The starting design was a 66-residue minibinder directed at a DUF6922 domain-containing protein from the Parcubacteria group.

Target sequence: MQKLPQIFKSILWAHDFDKCDPEKMKKTIIIQALSYGTLDHWNWIRSFYGDAEITNILSSVPMTEIRSKTRALIETIFNFNDWNYAPRGSK

Starting binder sequence: NNMTGLEQLKAMTAEELANNILDAQGDRVSEKGIDILIRTLQKRGVEVDFEELKSAILKALKKRRQ

Predicted complex (target, then binder):
Amino acid sequence: MQKLPQIFKSILWAHDFDKCDPEKMKKTIIIQALSYGTLDHWNWIRSFYGDAEITNILSSVPMTEIRSKTRALIETIFNFNDWNYAPRGSK
Amino acid sequence: NNMTGLEQLKAMTAEELANNILDAQGDRVSEKGIDILIRTLQKRGVEVDFEELKSAILKALKKRRQ
């Protein structure tokens, strides 16, 4: 089992970091990195998961999971514009 | 407004882009992370000089850390 770099400990505060499996927790790790992480977190998830998987995950969550001031960077870095506009918690 | 993120970033000066990056990232970035970001933005089509943007980012970081 490959372990996450220690820089991820601070953005996975709701989890037992020593038990975080990057293969099994892909969605959580990617969203936490893009929502709360630094460029170092972003560079790691790009290297580990690849841009295609990151954009697949991004399209599956409400756009409001990502801060508005961060979206232009995400769109540019990941060549992504397929935001999910559904309100969070919508029925 | 239907401007893409790329269009928004291309419209910025180096100083505006530096502040946009730090607003999104905070002041906990490494120099290596900054270098990779600038090269990524250039590859995506943001027409910015590497040294000009890096200088703008480091200057803005110093100001925010005061």

Nothing was measured at the bench; all structures and outcomes here were computed.

The binder lay with three helices and a loop against a mostly helical site. On helix 1, the backbones of Gly5 and Leu6 hydrogen-bonded to target Glu75 and Thr76, and Leu9 rested on target Ala72, Leu73 and Thr76. Helix 2 set Ile21, Ala24 and Gln25 against target Leu73, Thr70 and Trp42, respectively. In the following loop, Val29 touched target Leu39 and Ser30 hydrogen-bonded to target Asp40. On helix 3, Leu37 lay against target Leu39 and Ile77, Thr40 hydrogen-bonded to target Arg46, and Arg44 formed a salt bridge with target Asp51.

Each mutant was made from, and compared with, the best design so far, called the baseline.

## Mutant 1: Gln25Met

Binder Gln25, on helix 2, lay against target Thr38, Leu39 and Trp42 and hydrogen-bonded to the Leu39 backbone. Against the baseline, Gln25Met was predicted to give a better binder. Methionine gave up the hydrogen bond and the Thr38 contact but stayed on Leu39 and Trp42, greasy neighbours that probably suited a nonpolar side chain better than an amide. The substitution was carried forward.

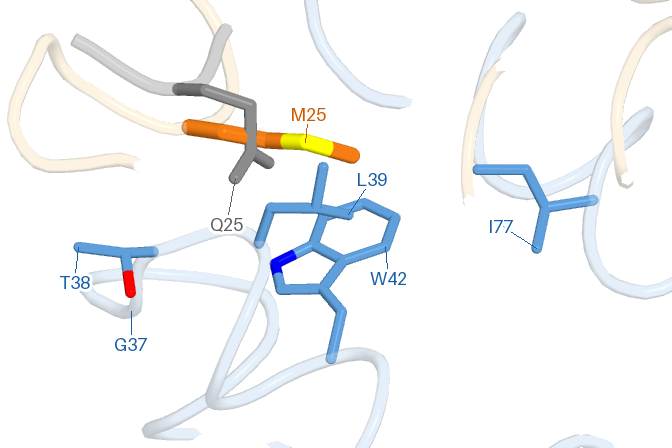
Gln25Met, with the old side chain in gray, the new one in orange, and target residues including Thr38, Leu39 and Trp42 in blue. The close-ups each come from a single predicted structure, whose polar contacts are dashed; the text goes by what most predictions agree on, which may be fewer bonds.

## Mutant 2: Asn2Pro and Ala24Val

Binder Asn2, in the N-terminal loop, had no lasting target contact. Ala24, on helix 2, touched target Thr70 and made a backbone hydrogen bond to Arg67. Together, the substitutions likely made a better binder than the baseline.

Pro2 stayed clear of the target, while Val24 kept both interactions and also reached target Trp42, Lys69 and Leu73. Binder Asp23 gained a salt bridge to target Lys69, although binder Asn20 and Ile21 lost contacts with Lys69 and Leu73. Fuller packing by valine was the plausible explanation, but neither substitution was tested alone. Both were kept.

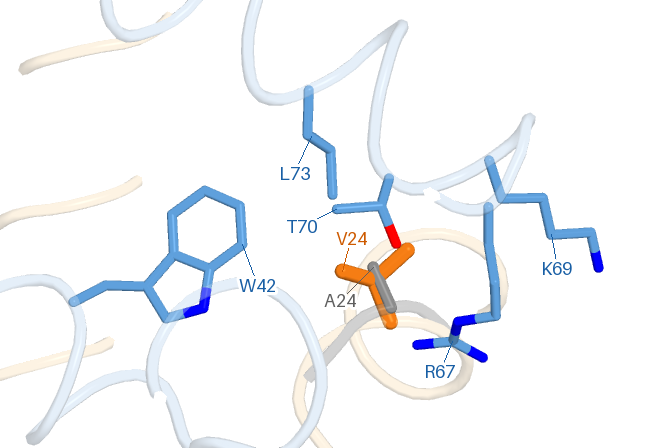
Ala24Val among target Trp42, Arg67, Lys69, Thr70 and Leu73.

## Mutant 3: Arg28Tyr and Leu41Asn

Binder Arg28, in the loop after helix 2, only grazed target Thr38, and Leu41, on helix 3, only grazed Thr76 and Ile77. With Arg28Tyr and Leu41Asn, the binder was expected to bind far less tightly. No reliable placement on the target emerged, so new contacts could not be read. Leucine may have supported the binder's own core in a way asparagine could not, but the two effects were not separated. The pair was dropped.

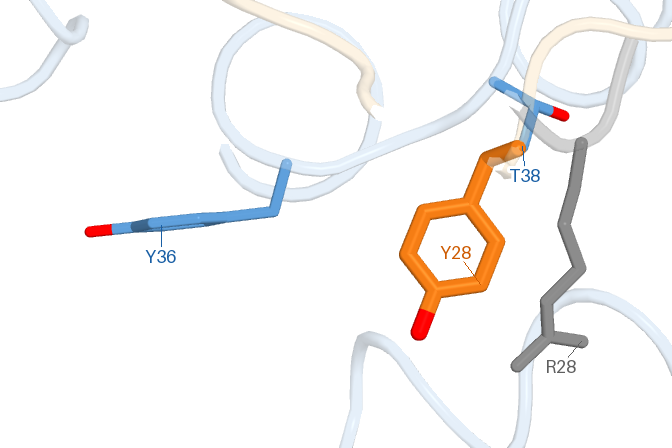
Arg28Tyr with target Tyr36 and Thr38.

## Mutant 4: Leu9Glu

Binder Leu9, on helix 1, sat on target Leu73 and Thr76. Leu9Glu was predicted to strongly disfavor complex formation. Glutamate held no stable contact, and the backbone hydrogen bonds from binder Gly5, Leu6 and Val24 disappeared. A carboxylate is costly to bury against a nonpolar surface, which probably dislodged helix 1. Leucine was retained.

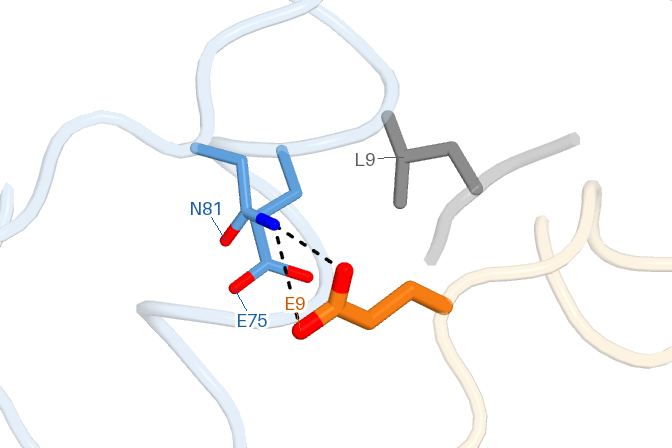
Leu9Glu with target Glu75 and Asn81, the old binder laid onto the new pose.

## Mutant 5: Val46Ile

Binder Val46, in the loop after helix 3, just brushed target Thr76. Compared with the baseline, the binder carrying Val46Ile showed essentially no change in predicted affinity. The longer isoleucine settled against Thr76, but a little extra contact at the rim apparently counted for little. The baseline stood.

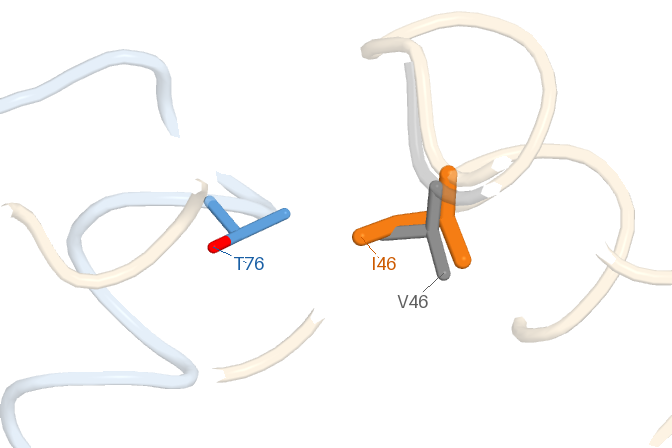
Val46Ile beside target Thr76.

## Mutant 6: Met25Asn

Binder Met25 now lay across target Thr38, Leu39 and Trp42. Against the baseline, Met25Asn was predicted to give a poorer binder. Asparagine still touched Thr38 and Leu39 but no longer reached Trp42. Like the original glutamine, it put an amide on a hydrophobic patch, and its shorter reach probably compounded the mismatch. Methionine stayed.

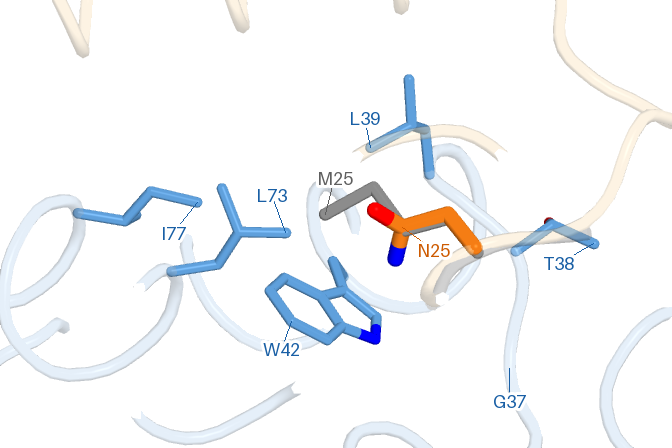
Met25Asn with target residues including Thr38, Leu39 and Trp42.

## Mutant 7: Leu6Arg

Binder Leu6, on helix 1, hydrogen-bonded to target Thr76 through its backbone. The Leu6Arg mutant was likely on par with the baseline. Arginine preserved that bond and added one to target Asn79. The main chain seemed to do the work here, and an exposed hydrogen bond often gains little because water makes an equally good partner. The substitution was not adopted.

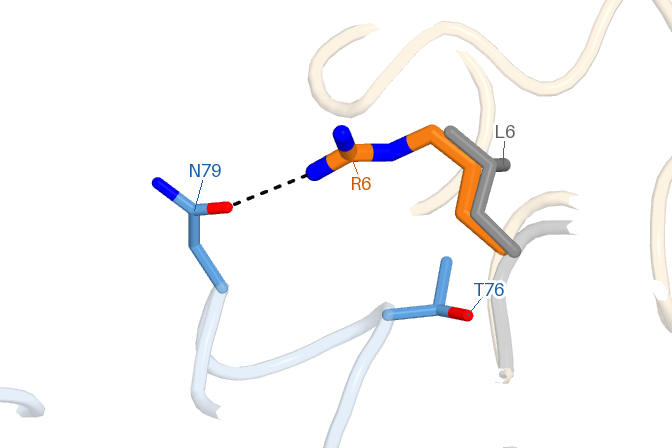
Leu6Arg near target Thr76 and Asn79.

## Mutant 8: Gly5Trp

Binder Gly5, on helix 1, made a backbone hydrogen bond to target Glu75. With Gly5Trp, the binder was expected to bind much more weakly. The complex could not be modelled with confidence. Glycine lets a backbone approach its partner very closely, and there was probably no room for a large side chain. Glycine was retained.

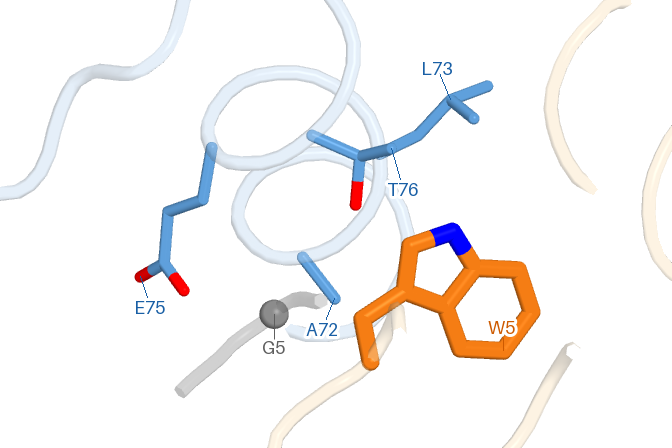
Gly5Trp with target Ala72, Leu73, Glu75 and Thr76.

## Mutant 9: Gly33Trp

Binder Gly33, on helix 3, made only marginal contact with target Leu39, Asp40 and Asn43. Gly33Trp was predicted to disfavor complex formation. Tryptophan pressed against all three and hydrogen-bonded to Asp40, so the added contacts did not explain the result. The bulky ring may have crowded a partly polar surface. It was not kept.

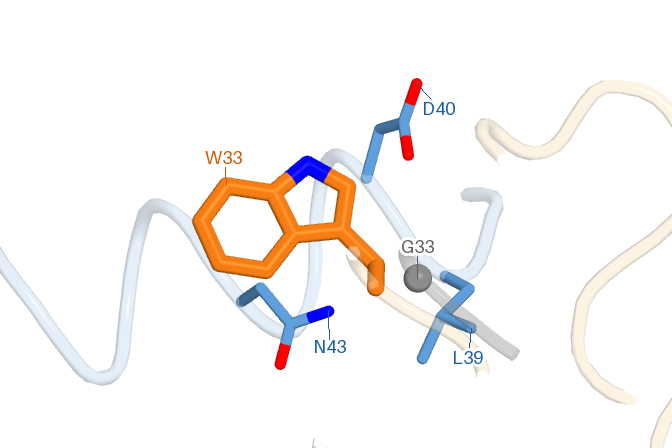
Gly33Trp against target Leu39, Asp40 and Asn43.

## Mutant 10: Leu9Asn

This substitution replaced the helix 1 leucine that rested on target Leu73 and Thr76. Compared with the baseline, the binder carrying Leu9Asn showed a large loss of predicted affinity. Asparagine hydrogen-bonded to target Thr76 and the Ala72 backbone, but the nonpolar packing was gone, and binder Leu6 and Arg44 lost their hydrogen bonds to Thr76. Since a neutral amide fared badly just as glutamate had, losing leucine's hydrophobic fit probably mattered beyond any effect of charge. The baseline was unchanged.

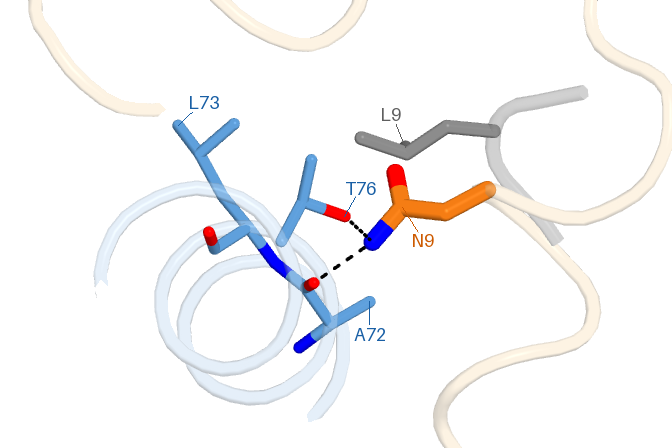
Leu9Asn with target Ala72, Leu73 and Thr76.

## Mutant 11: Gly5Met and Arg44Lys

Binder Gly5 supplied the backbone bond to target Glu75. Arg44, on helix 3, paired with target Asp51, hydrogen-bonded to the backbones of Thr76 and Ile77, and lay near the like-charged Arg46. Against the baseline, the two substitutions were predicted to give a far poorer binder.

No trustworthy bound arrangement was found. Crowding at position 5 would fit the Gly5Trp result, though lysine also has fewer hydrogen-bond donors than arginine and may have contributed. Neither substitution was carried forward.

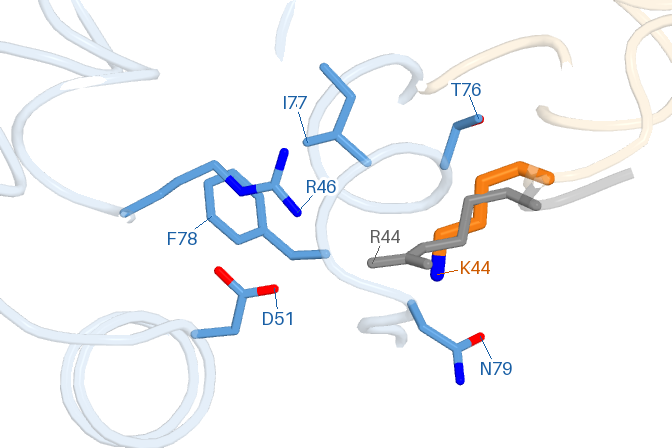
Arg44Lys with target residues including Arg46, Asp51, Thr76 and Ile77.

## Mutant 12: Asn20His

Binder Asn20, on helix 2, was only loosely in touch with target Lys69 and Leu73. The Asn20His mutant was likely a better binder than the baseline. Histidine hydrogen-bonded to the Lys69 backbone and lay against Leu73. Binder Ile21 regained Leu73, while binder Asp23 traded its salt bridge with Lys69 for a backbone hydrogen bond. A ring able to both pack and hydrogen-bond probably suited this border between polar and nonpolar surface. This mutant became the baseline.

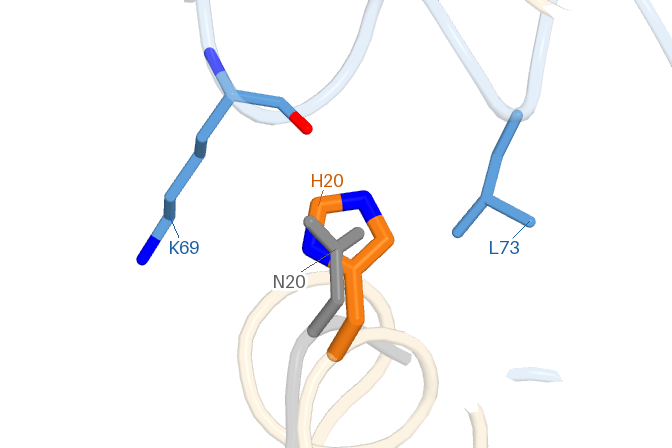
Asn20His beside target Lys69 and Leu73.

## Mutant 13: Ile21Asn

Binder Ile21, on helix 2, rested on target Leu73. With Ile21Asn, the binder was expected to bind far less tightly. Asparagine still touched Leu73, but binder His20 lost its hydrogen bond to the target Lys69 backbone. These small shifts hardly accounted for so large a drop; more likely, an amide was a poor partner for leucine and weakened the binder's own hydrophobic packing. Isoleucine stayed.

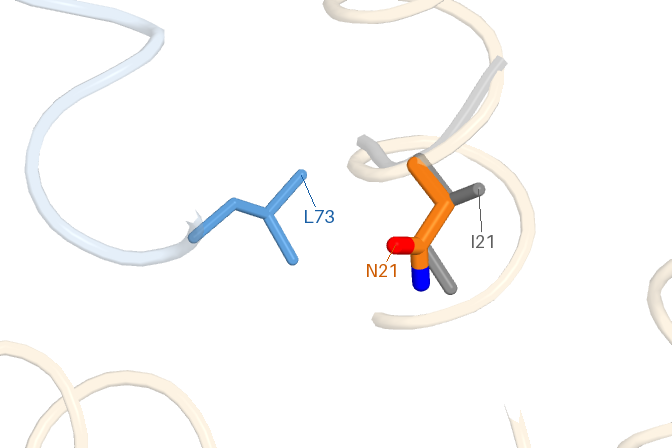
Ile21Asn next to target Leu73.

## Mutant 14: Thr40Phe

Binder Thr40, on helix 3, hydrogen-bonded to target Arg46 and touched Ile77. Thr40Phe likely disfavored complex formation, according to the prediction. Phenylalanine lay against both residues but had no hydroxyl to offer Arg46, and the added bulk apparently did not repay the lost bond. The substitution was set aside.

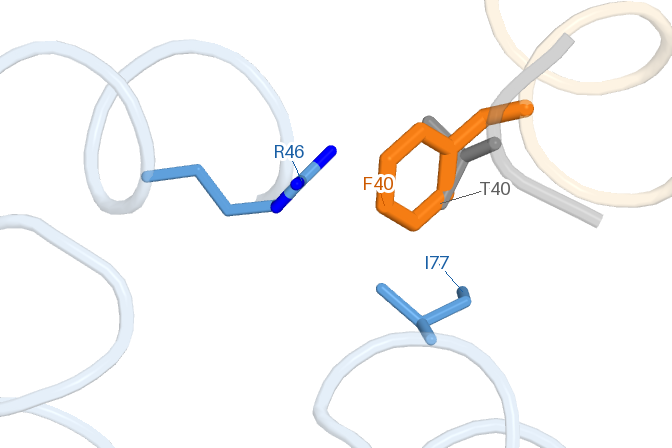
Thr40Phe with target Arg46 and Ile77.

## Mutant 15: Met25Leu

In this baseline, binder Met25 contacted target Leu39 and Trp42. The binder carrying Met25Leu showed about the same predicted affinity. Leucine covered both residues and also touched Thr38, while binder His20 lost its bond to target Lys69 at no evident net cost. Taken with glutamine and asparagine, this suggested that position 25 needed a nonpolar side chain reaching Trp42, and that either of these two would serve. Methionine remained.

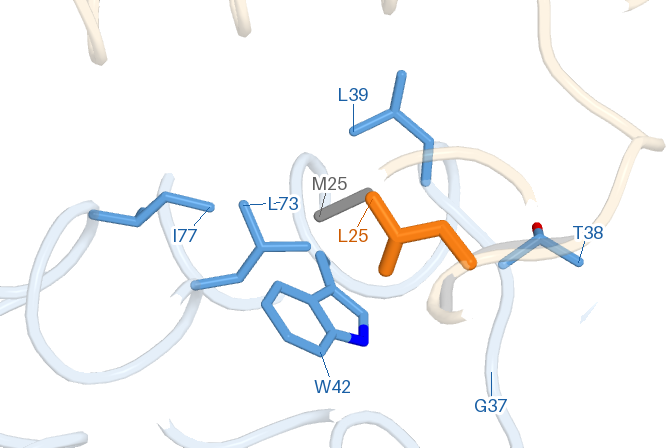
Met25Leu with target residues including Thr38, Leu39 and Trp42.

## Mutant 16: Arg28Glu

Binder Arg28, in the loop, now made a backbone hydrogen bond to target Thr38. Against the baseline, Arg28Glu was predicted to leave binding essentially unchanged. Glutamate only skimmed target Thr38 and Asp40. Tolerance of a charge reversal suggested that this side chain mattered little, which cast more suspicion on Leu41Asn in mutant 3, though tyrosine was never tested alone. Arginine was kept.

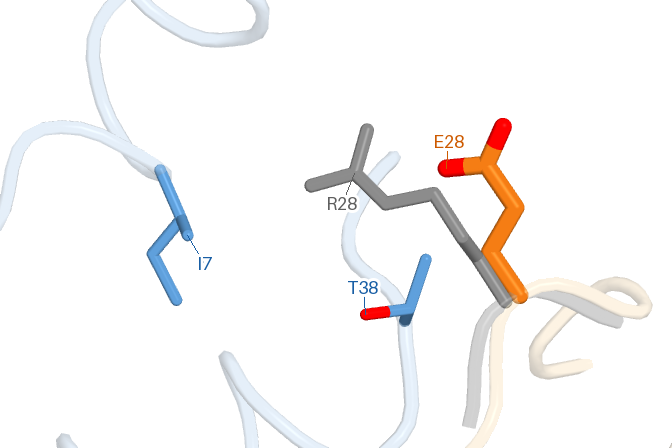
Arg28Glu with target Ile7 and Thr38.

## Mutant 17: Leu6Gln and Leu9Trp

On helix 1, binder Leu6 made its backbone bond to target Thr76, and Leu9 rested on the same residue. Together, Leu6Gln and Leu9Trp likely made a far poorer binder than the baseline.

Gln6 touched Thr76 without the hydrogen bond, and Trp9 lay on target Leu73 and Thr76. Binder His20 and Ile21 both lost Leu73, and binder Gln8 lost target Ala72. Because position 6 had tolerated arginine, an oversized tryptophan displacing its neighbours was the likelier cause, although it was not isolated. Both substitutions were dropped.

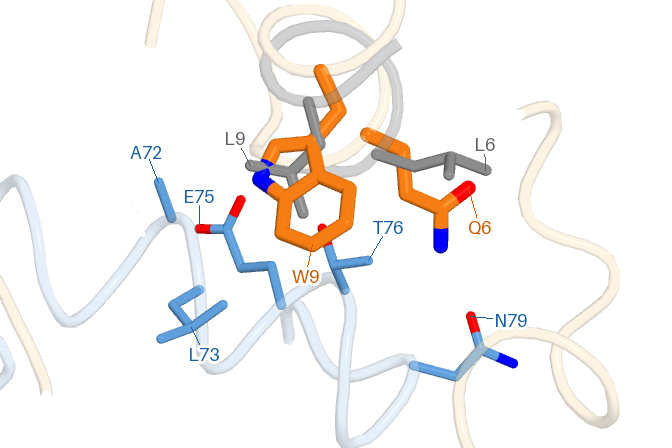
Leu9Trp and Leu6Gln with target Ala72, Leu73, Glu75, Thr76 and Asn79.

## The resulting design

The best design overall was mutant 12, carrying Asn2Pro, Asn20His, Ala24Val and Gln25Met. It was predicted to bind far better than the starting design, with a confidently modelled interface.

Final binder sequence: NPMTGLEQLKAMTAEELANHILDVMGDRVSEKGIDILIRTLQKRGVEVDFEELKSAILKALKKRRQ

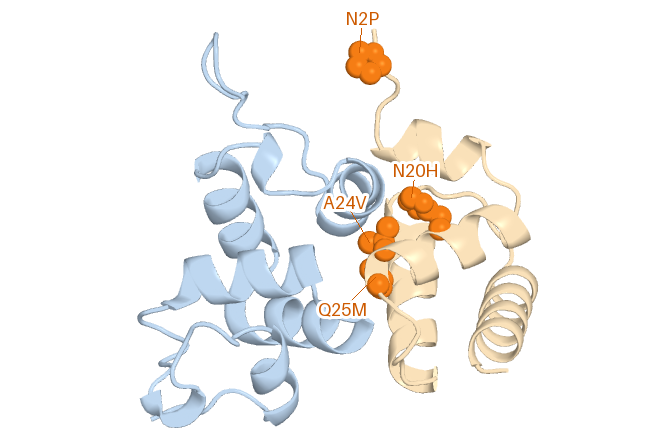
The whole final complex, with the target in pale blue, the binder in pale orange and the side chains that differ from the start as orange spheres.

## What the target wanted

The predictions favored well-fitted nonpolar side chains over target Leu39, Trp42, Leu73 and Thr76. On the binder, that meant leucine at 9, isoleucine at 21, methionine or leucine at 25, and probably valine at 24. Val29 and Leu37 also covered target Leu39 but were never varied.

Around that patch, the predictions favored histidine at binder position 20, beside target Lys69 and Leu73, and threonine at 40, where its hydroxyl could meet target Arg46. Glycine was preferred at 5 and 33. Binder Leu41 and Arg44 seemed prudent to keep, though each was changed only in a pair. Positions 6, 28 and 46 each accepted a substitution without benefit.

The changes to avoid were polar side chains at binder positions 9, 21 and 25, and large rings at 5, 33, 40 and probably 9. New contacts and hydrogen bonds did not by themselves raise predicted affinity; the gains came with side chains that appeared to match both the space and the polarity of the target surface.